Mutations in a minibinder against a Xanthomonas fimbrial biogenesis chaperone

The target is a fimbrial biogenesis chaperone from Xanthomonas.

Target sequence: AWLYNQAAQPWRADAKLYRWRQDGERELLEPATGITVSPAHFEIPSQGRQLLRVIRLGPSPTQAEESYRLVVTQHAIGNETELLRYSTPVFAQPSQASAQQPALQATLAGNGSDRTLRIYNPGVSHARLADLAYIDAGGTRRSIRNDLAGYVLPGQTRQWALPANLPAGSGRFVARINSDIETTLALEP

Starting binder sequence: MDRELVQRIIFDSSDDDDNLFDPGEVEYPLAVRLPDGTVRRYSVELEAPDDPDRAVRATIELPDNRFVLVVLRKNRVEVYRYRRR

Folding the sequences together gives this model.
């Protein structure tokens, strides 16, 4: 990946790759093993650029995708109080991976005004959900989260709060999952 | 309106292997020293839009009619400072 500094001031930063895990709606970053990013420390002058390389040092995954986050953290050069931290997903596909879309399982939890939509990913690859919404029986679309709604990593569950006035009944939940095509989520009883 | 660009970082992936470099998050911590010497901390967390033509924005209002604007697009972030009069 290339980082371009198009500001007037130089940009000094660290880059580090973390193993990304999800645990009961918590996002966890742990030291990565067998994979790293280089260089780990750099400065980009105004109008300059820096190449970051994600380098595999150990074996690739065989069955399930491994998830990481590349975190770029700005260092102060002087007494700056305005520092940037950028975090982006990095996915290492397994050697035996299928290109098939994950078959997500959705459930409703909670009651009254505290309802949530829970989405479980039983697959071996991540699911990136966008434009998460509910379509009621009359065809009216009600947004839950516009644009990027979040990721559900292999074997994990994530939840979203539902609007308090969401109609009960025979509607359906939809999202774009790893694509620009909207899909109806399979709602569990 | 006179706004100063203080940061612009663009992530561009041109290499294809089994890595995906795609929508990111921005955390923009800001510390402001108030006249009484105390330090107030602000933090903006934004998730990048999926659509490359869209942007997500957050404005932090500071004392003395100063502002910080964070603009996040799919693979880039811009930070501005300005005053409103």
């Amino acid at each position: 990946a290339w980082l371009y500094n198009q500001a007037a001031q130089p940009w000094r930063a660290d880059a580090k790759l973390y193993r990304w895990r999800q645990d009961g709606e918590r996002e966890l970053l742990e030291p990565a093993t067998g994979i790293t990013v280089s260089p780990a420390h750099f400065e980009i002058p105004s109008q300059g650029r820096q190449l970051l390389r994600v380098i595999r040092l150990g074996p690739s995954p065989t069955q399930a995708e491994e998830s990481y986050r590349l975190v770029v953290t700005q260092h102060a050069i002087g007494n700056e109080t305005e520092l940037l931290r950028y975090s982006t997903p990095v996915f290492a596909q397994p050697s035996q991976a299928s290109a098939q879309q994950p078959a997500l399982q959705a459930t409703l939890a909670g009651n009254g005004s505290d309802r949530t939509l829970r989405i479980y990913n039983p697959g071996v690859s991540h699911a990136r959900l966008a434009d998460l919404a509910y379509i009621d029986a009359g065809g009216t679309r009600r947004s839950i989260r516009n644009d990027l709604a979040g990721y559900v990593l292999p074997g994990q569950t994530r939840q979203w709060a539902l609007p308090a006035n969401l109609p009960a009944g025979s509607g359906r939940f939809v999202a774009r999952i790893n694509s620009d095509i909207e899909t109806t989520l399979a709602l569990e009883p | 309106m006179d706004r100063e660009l203080v940061q612009r970082i663009i992530f561009d992936s041109s290499d294809d292997d089994d890595n995906l470099f795609d929508p990111g998050e921005v955390e923009y911590p800001l510390a402001v020293r108030l006249p009484d010497g105390t330090v107030r901390r602000y933090s903006v967390e934004l998730e990048a839009p999926d659509d490359p033509d869209r942007a997500v924005r957050a404005t932090i209002e500071l004392p003395d009619n100063r502002f910080v604007l964070v603009v996040l697009r799919k693979n880039r972030v811009e930070v501005y400072r300005y005053r409103r009069r």

All structures and effects on binding described here are computed estimates, and none has been measured.

1. With V6K introduced, the predicted affinity of the binder falls below that of the starting design, which remains the baseline. Valine, in the binder's first strand, only grazes target A7 and E82. Lysine grazes A7 and Q9 and forms no salt bridge with E82. Binder Q7 also loses its hydrogen bond to target Q74, and binder L20 its packing against target F91, so the cost may be indirect.

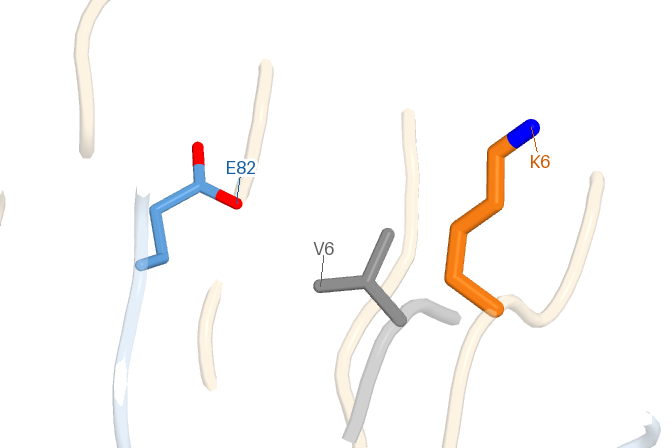
V6K near target E82, with the old side chain in gray, the new one in orange and target residues in blue. Dashes in these pictures mark polar contacts in a single prediction; the discussion ignores those that don't recur across predictions.

2. With Y28I/R81L applied, binding is predicted to be enhanced, and this mutant becomes the baseline. In the binder's second strand, tyrosine lies against target E82, L83 and L84, whereas isoleucine only brushes L84 and R85. In the sixth strand, leucine replaces arginine's salt bridge to target E82 with simple packing. Compact aliphatic side chains may fit better along this target strand, although neither mutation can be credited alone.

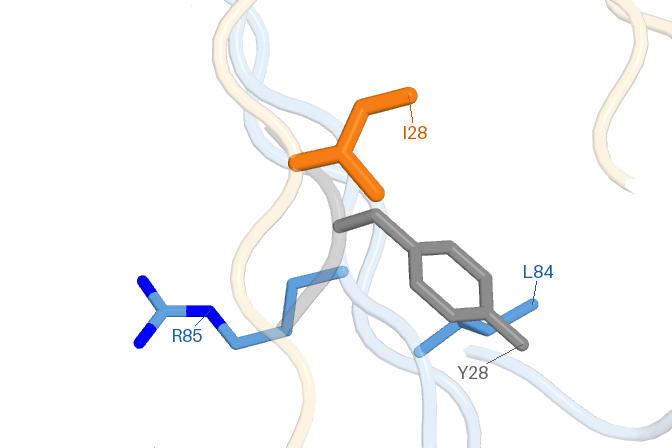
Y28I beside target L84 and R85, with the old binder laid onto the new pose.

3. The predicted outcome of R8K/V79G for engagement of the target is a loss. Lysine preserves the first-strand arginine's hydrogen bonding and packing with target Q6. Valine in the sixth strand rests on target L84, while glycine merely grazes Y86. Removing a hydrophobic, strand-favoring side chain is the likelier cause, though the mutations are not tested separately.

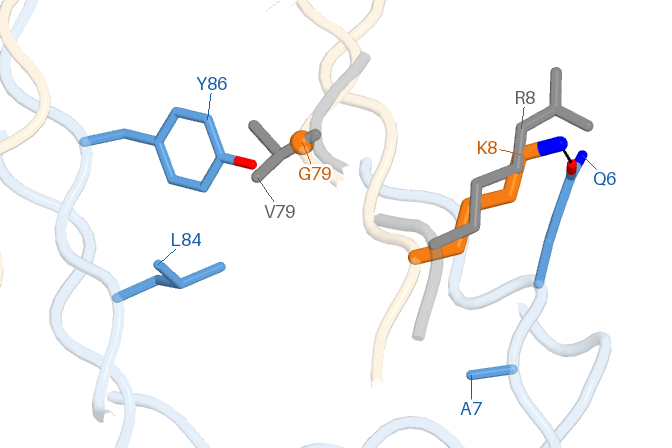
R8K/V79G with target Q6, A7, L84 and Y86.

4. With Q7M/E47T in place, the binder is predicted to underperform the baseline by a wide margin. Methionine in the first strand sits against target A7, as glutamine does. In the third strand, glutamate forms salt bridges with target R128 and R176, whereas threonine only packs against R128 and L148. Lost charge pairing at this basic patch plausibly contributes.

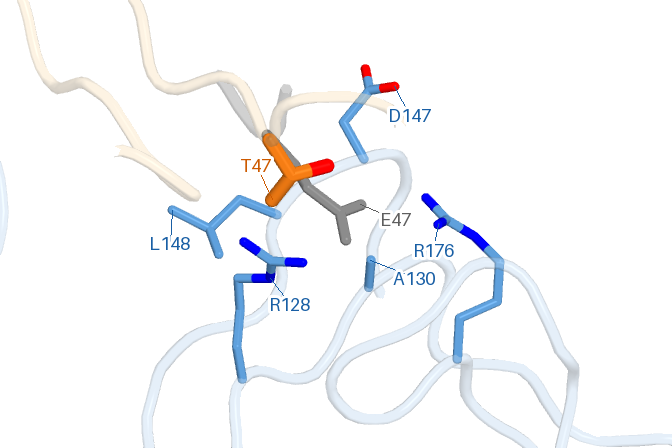
E47T among target R128, A130, D147, L148 and R176.

5. The expectation is that Q7F/D16T greatly weakens binding. Phenylalanine keeps the contact with target A7 and also reaches L84. In the loop after the binder's first strand, aspartate hydrogen-bonds to the backbone of target A1, which threonine scarcely contacts. Either the missing bond or the bulky ring could be responsible.

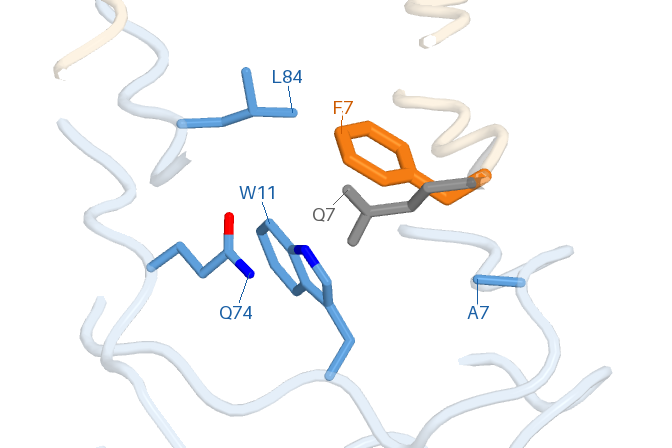
Q7F with target A7, W11, Q74 and L84.

6. What L20R/G24Y does, in essence, is sharply reduce predicted binding. Both positions lie in that same binder loop. Leucine packs against target V54 and A92 and makes a backbone hydrogen bond with F91, while arginine retains only a glancing contact with F91. Glycine lightly touches target R128 and Y151, and tyrosine finds no steady partner. Charge probably suits the hydrophobic patch poorly, and the loop may also need glycine's flexibility.

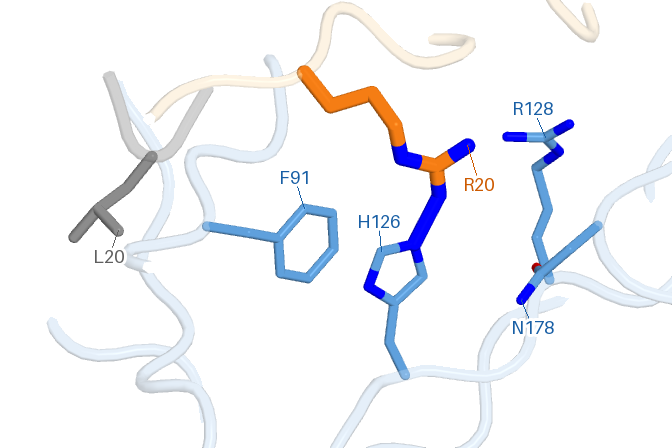
L20R with target F91, H126, R128 and N178, the old binder being laid onto the new pose.

7. With D16E/P23I introduced, the computed affinity falls steeply. Glutamate keeps aspartate's charge but loses the hydrogen bond to target A1, suggesting that length matters here. Further along the loop, proline brushes target T88, and isoleucine brushes both Y86 and T88. That contact changes little, but removing proline could loosen the loop, so the cause remains ambiguous.

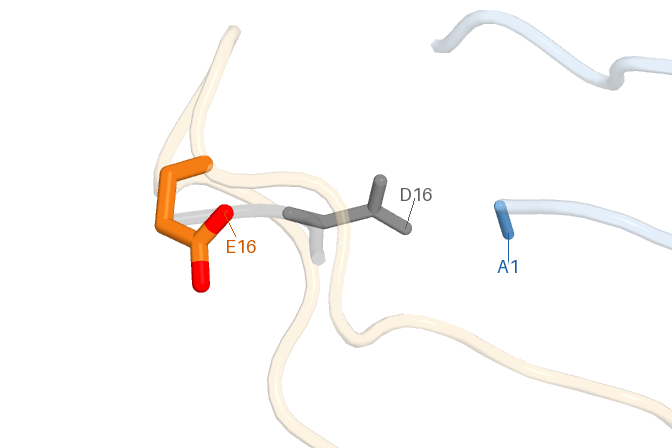
D16E near target A1.

8. With R41E applied, binding is predicted to be much reduced. Neither residue at this third-strand position contacts the target steadily. Elsewhere, binder Q7 stops packing against target A7, and binder E45 against target L148. The charge reversal may disturb the binder's own sheet, but the contacts do not explain so large a loss.

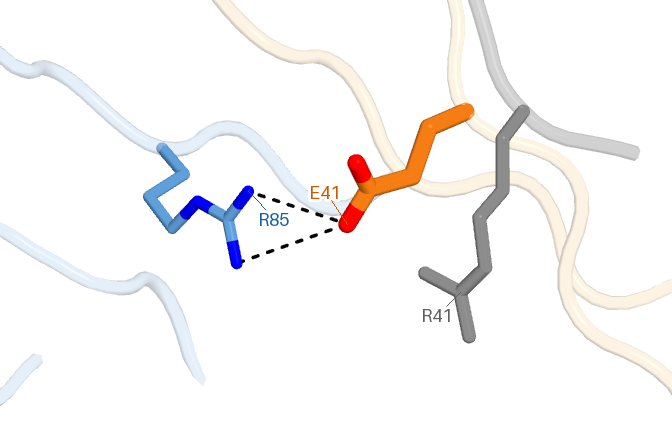
R41E with target R85.

9. The modelled outcome of D22P for engagement of the target is a large loss. This loop aspartate makes a backbone hydrogen bond with target P89 and lies against F91. Proline packs against both but has no amide hydrogen to donate, and the bond disappears. Backbone hydrogen bonds from binder E25 to target T88 and from binder E27 to target S87 also vanish, suggesting that the disturbance spreads into the second strand.

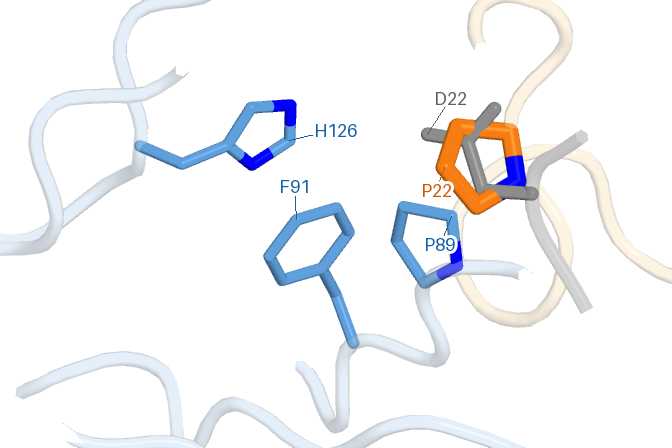
D22P beside target P89, F91 and H126.

10. With P29S in place, the binder is predicted to outperform the baseline by a wide margin, and the mutation is carried forward. Both residues pair with the backbone of target R85, although serine gives up proline's packing against it. Binder E27 gains a salt bridge to R85, while the bond between binder D22 and target P89 is lost. Proline fits poorly within a regular strand, so serine may let the second strand settle more favorably against the target.

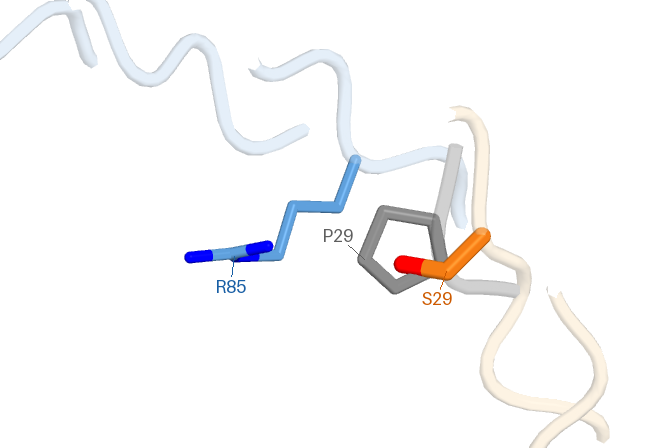
P29S beside target R85.

11. The expectation is that E25H weakens binding. Glutamate in the second strand forms a salt bridge with target R69, which histidine replaces with a hydrogen bond. Contacts with target T88, P89 and Y151 persist, and packing against L148 is added. A largely neutral ring appears to be a poor substitute for a negative charge facing arginine.

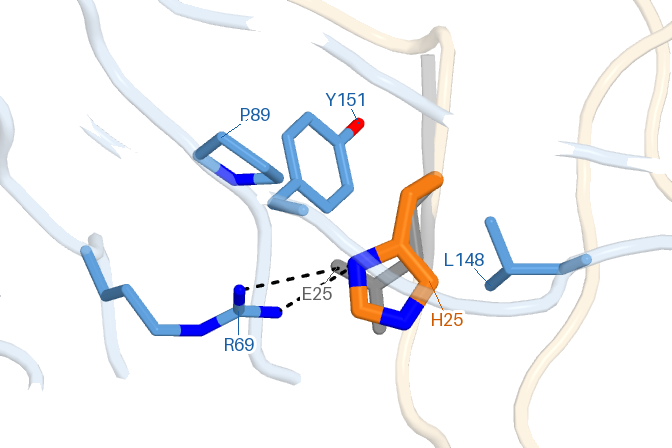
E25H among target R69, P89, L148 and Y151.

12. What V26T/L81F does, in essence, is leave predicted binding about as it is, and the baseline stands. Threonine, branched like valine, preserves the second strand's packing against target Y86. Leucine in the sixth strand rests on target E82, whereas phenylalanine only skims E82 and L84. The pair seems tolerated, although opposing effects could cancel.

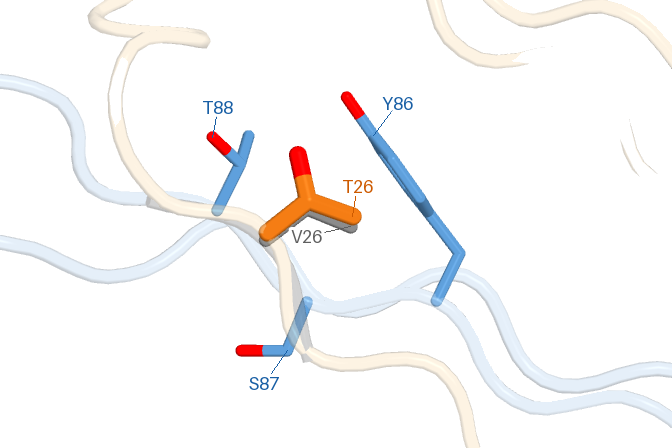
V26T with target Y86, S87 and T88.

13. With D12P/L20R introduced, the predicted affinity falls sharply. Proline packs against target A1, W2 and L3 but loses aspartate's backbone hydrogen bond with W2, part of the first strand's pairing. Arginine gives up leucine's packing against target V54 and only grazes V90, F91 and Q93. Either change could be damaging, and L20R is again accompanied by a mutation that obscures its share.

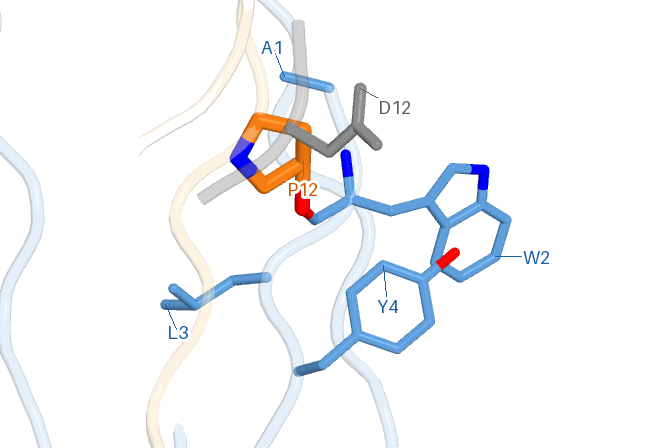
D12P alongside target A1, W2, L3 and Y4.

14. With I28F applied, binding is predicted to be reduced. In the current baseline, isoleucine packs against target Y86. Phenylalanine lies against L84 instead, and the salt bridge between binder E27 and target R85 is lost. An aromatic ring seems to suit this strand position less well than a branched aliphatic chain, consistent with the earlier result for Y28I/R81L.

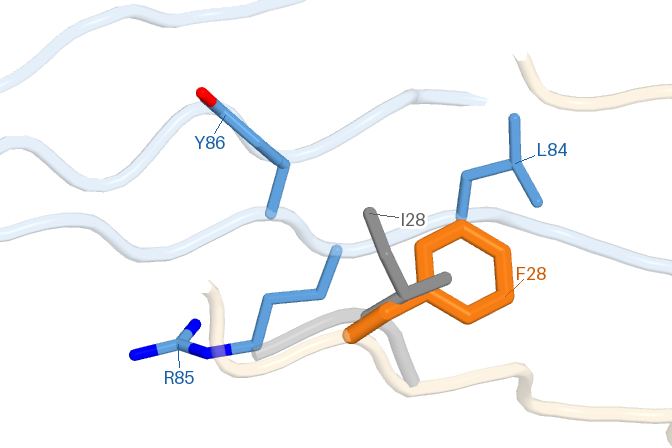
I28F beside target L84, R85 and Y86.

15. The computed outcome of D50S for engagement of the target is essentially no change, and the mutation is not retained. This loop aspartate packs against target S179 and D180 and hydrogen-bonds to the D180 backbone, but brings like charges together. Serine loses the packing yet still hydrogen-bonds to D180. Relief of repulsion may offset the smaller contact.

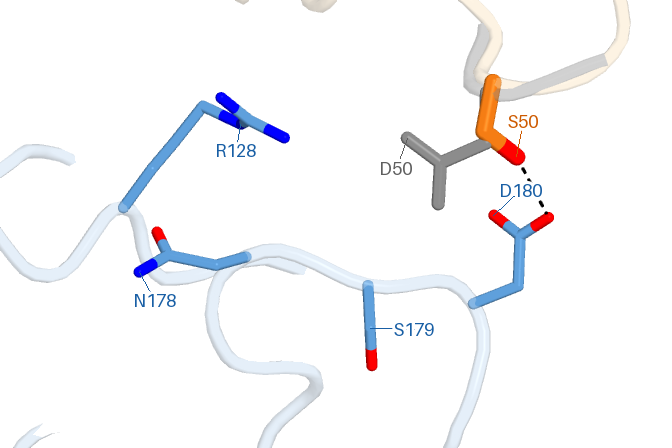
D50S with target R128, N178, S179 and D180.

16. With I9V/L20M in place, the binder is predicted to roughly match the baseline, which is kept. In the first strand, valine retains isoleucine's contact with target W11 but not with N5. Methionine keeps leucine's contact with target V54, extends to V90 and A92, and makes a backbone hydrogen bond with F91. This patch appears to accept another hydrophobic residue, though a gain there could mask a loss at binder position 9.

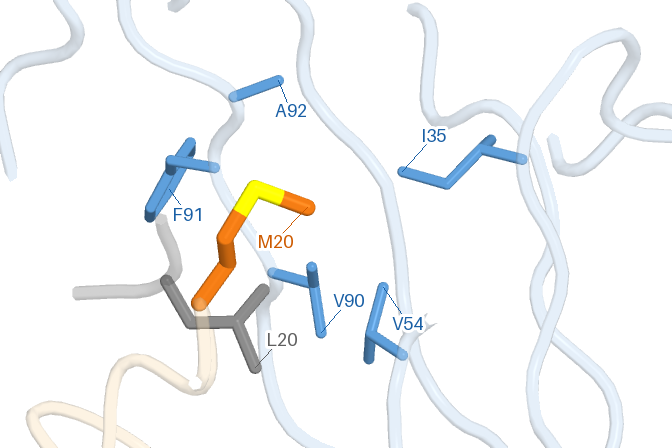
L20M among target I35, V54, V90, F91 and A92.

17. The expectation is that R33H leaves binding about unchanged, so the baseline stays. Both residues pair the second strand with the backbone of target T81, and histidine adds packing against it. The interaction probably depends mainly on the backbone, which either residue supplies.

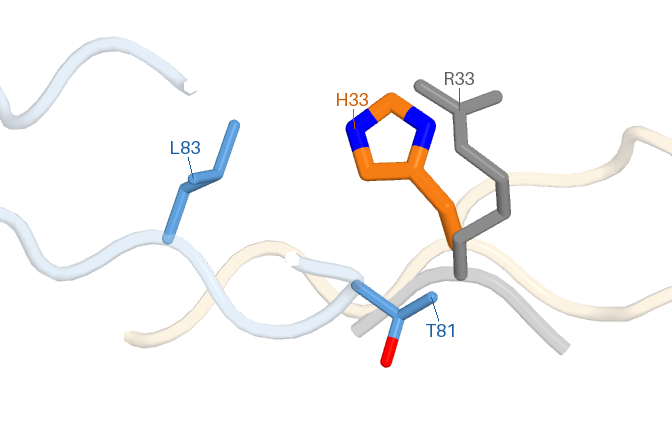
R33H beside target T81 and L83.

The best design overall is mutant 10, which carries Y28I/P29S/R81L. It is predicted to bind far better than the starting design, and its interface is modelled with confidence.

Final binder sequence: MDRELVQRIIFDSSDDDDNLFDPGEVEISLAVRLPDGTVRRYSVELEAPDDPDRAVRATIELPDNRFVLVVLRKNRVEVYLYRRR

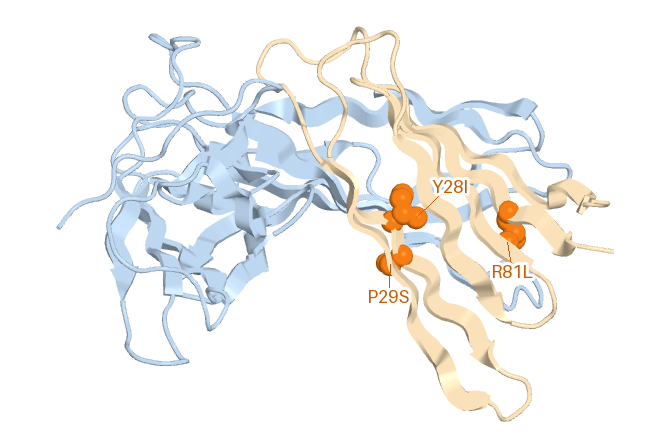
The final complex, with the target in pale blue, the binder in pale orange and the side chains that differ from the start as orange spheres.

The predictions favor a binder that pairs backbone to backbone with two stretches of the target. Binder R8, I10 and D12 pair with target Q6, Y4 and W2, while binder E27, S29, A31 and R33 pair with target S87, R85, L83 and T81. Proline appears best avoided along these strands and at binder position 22: replacing it at 29 gives the clearest predicted gain, and introducing it at 22 gives a large loss.

Hydrophobic side chains support this pairing. Binder I9 meets target W11, and binder F11 meets target L3, V72 and Y86. Binder V26, I28 and V77 also gather around target Y86, with isoleucine preferred to phenylalanine at 28, while binder L30 and V79 cover target L84. Leucine or methionine appears to suit binder position 20, opposite target V54.

The target's arginines are best met by acids, with binder E25 facing target R69, binder E27 facing target R85, and binder E47 facing target R128 and R176. Of these, only E25 is tested alone. The predictions also favor avoiding V6K and R41E, despite their scant contact with the target. On the weaker evidence of paired mutations, they favor keeping binder Q7, D16, P23 and G24, and avoiding arginine at 20 and glycine at 79.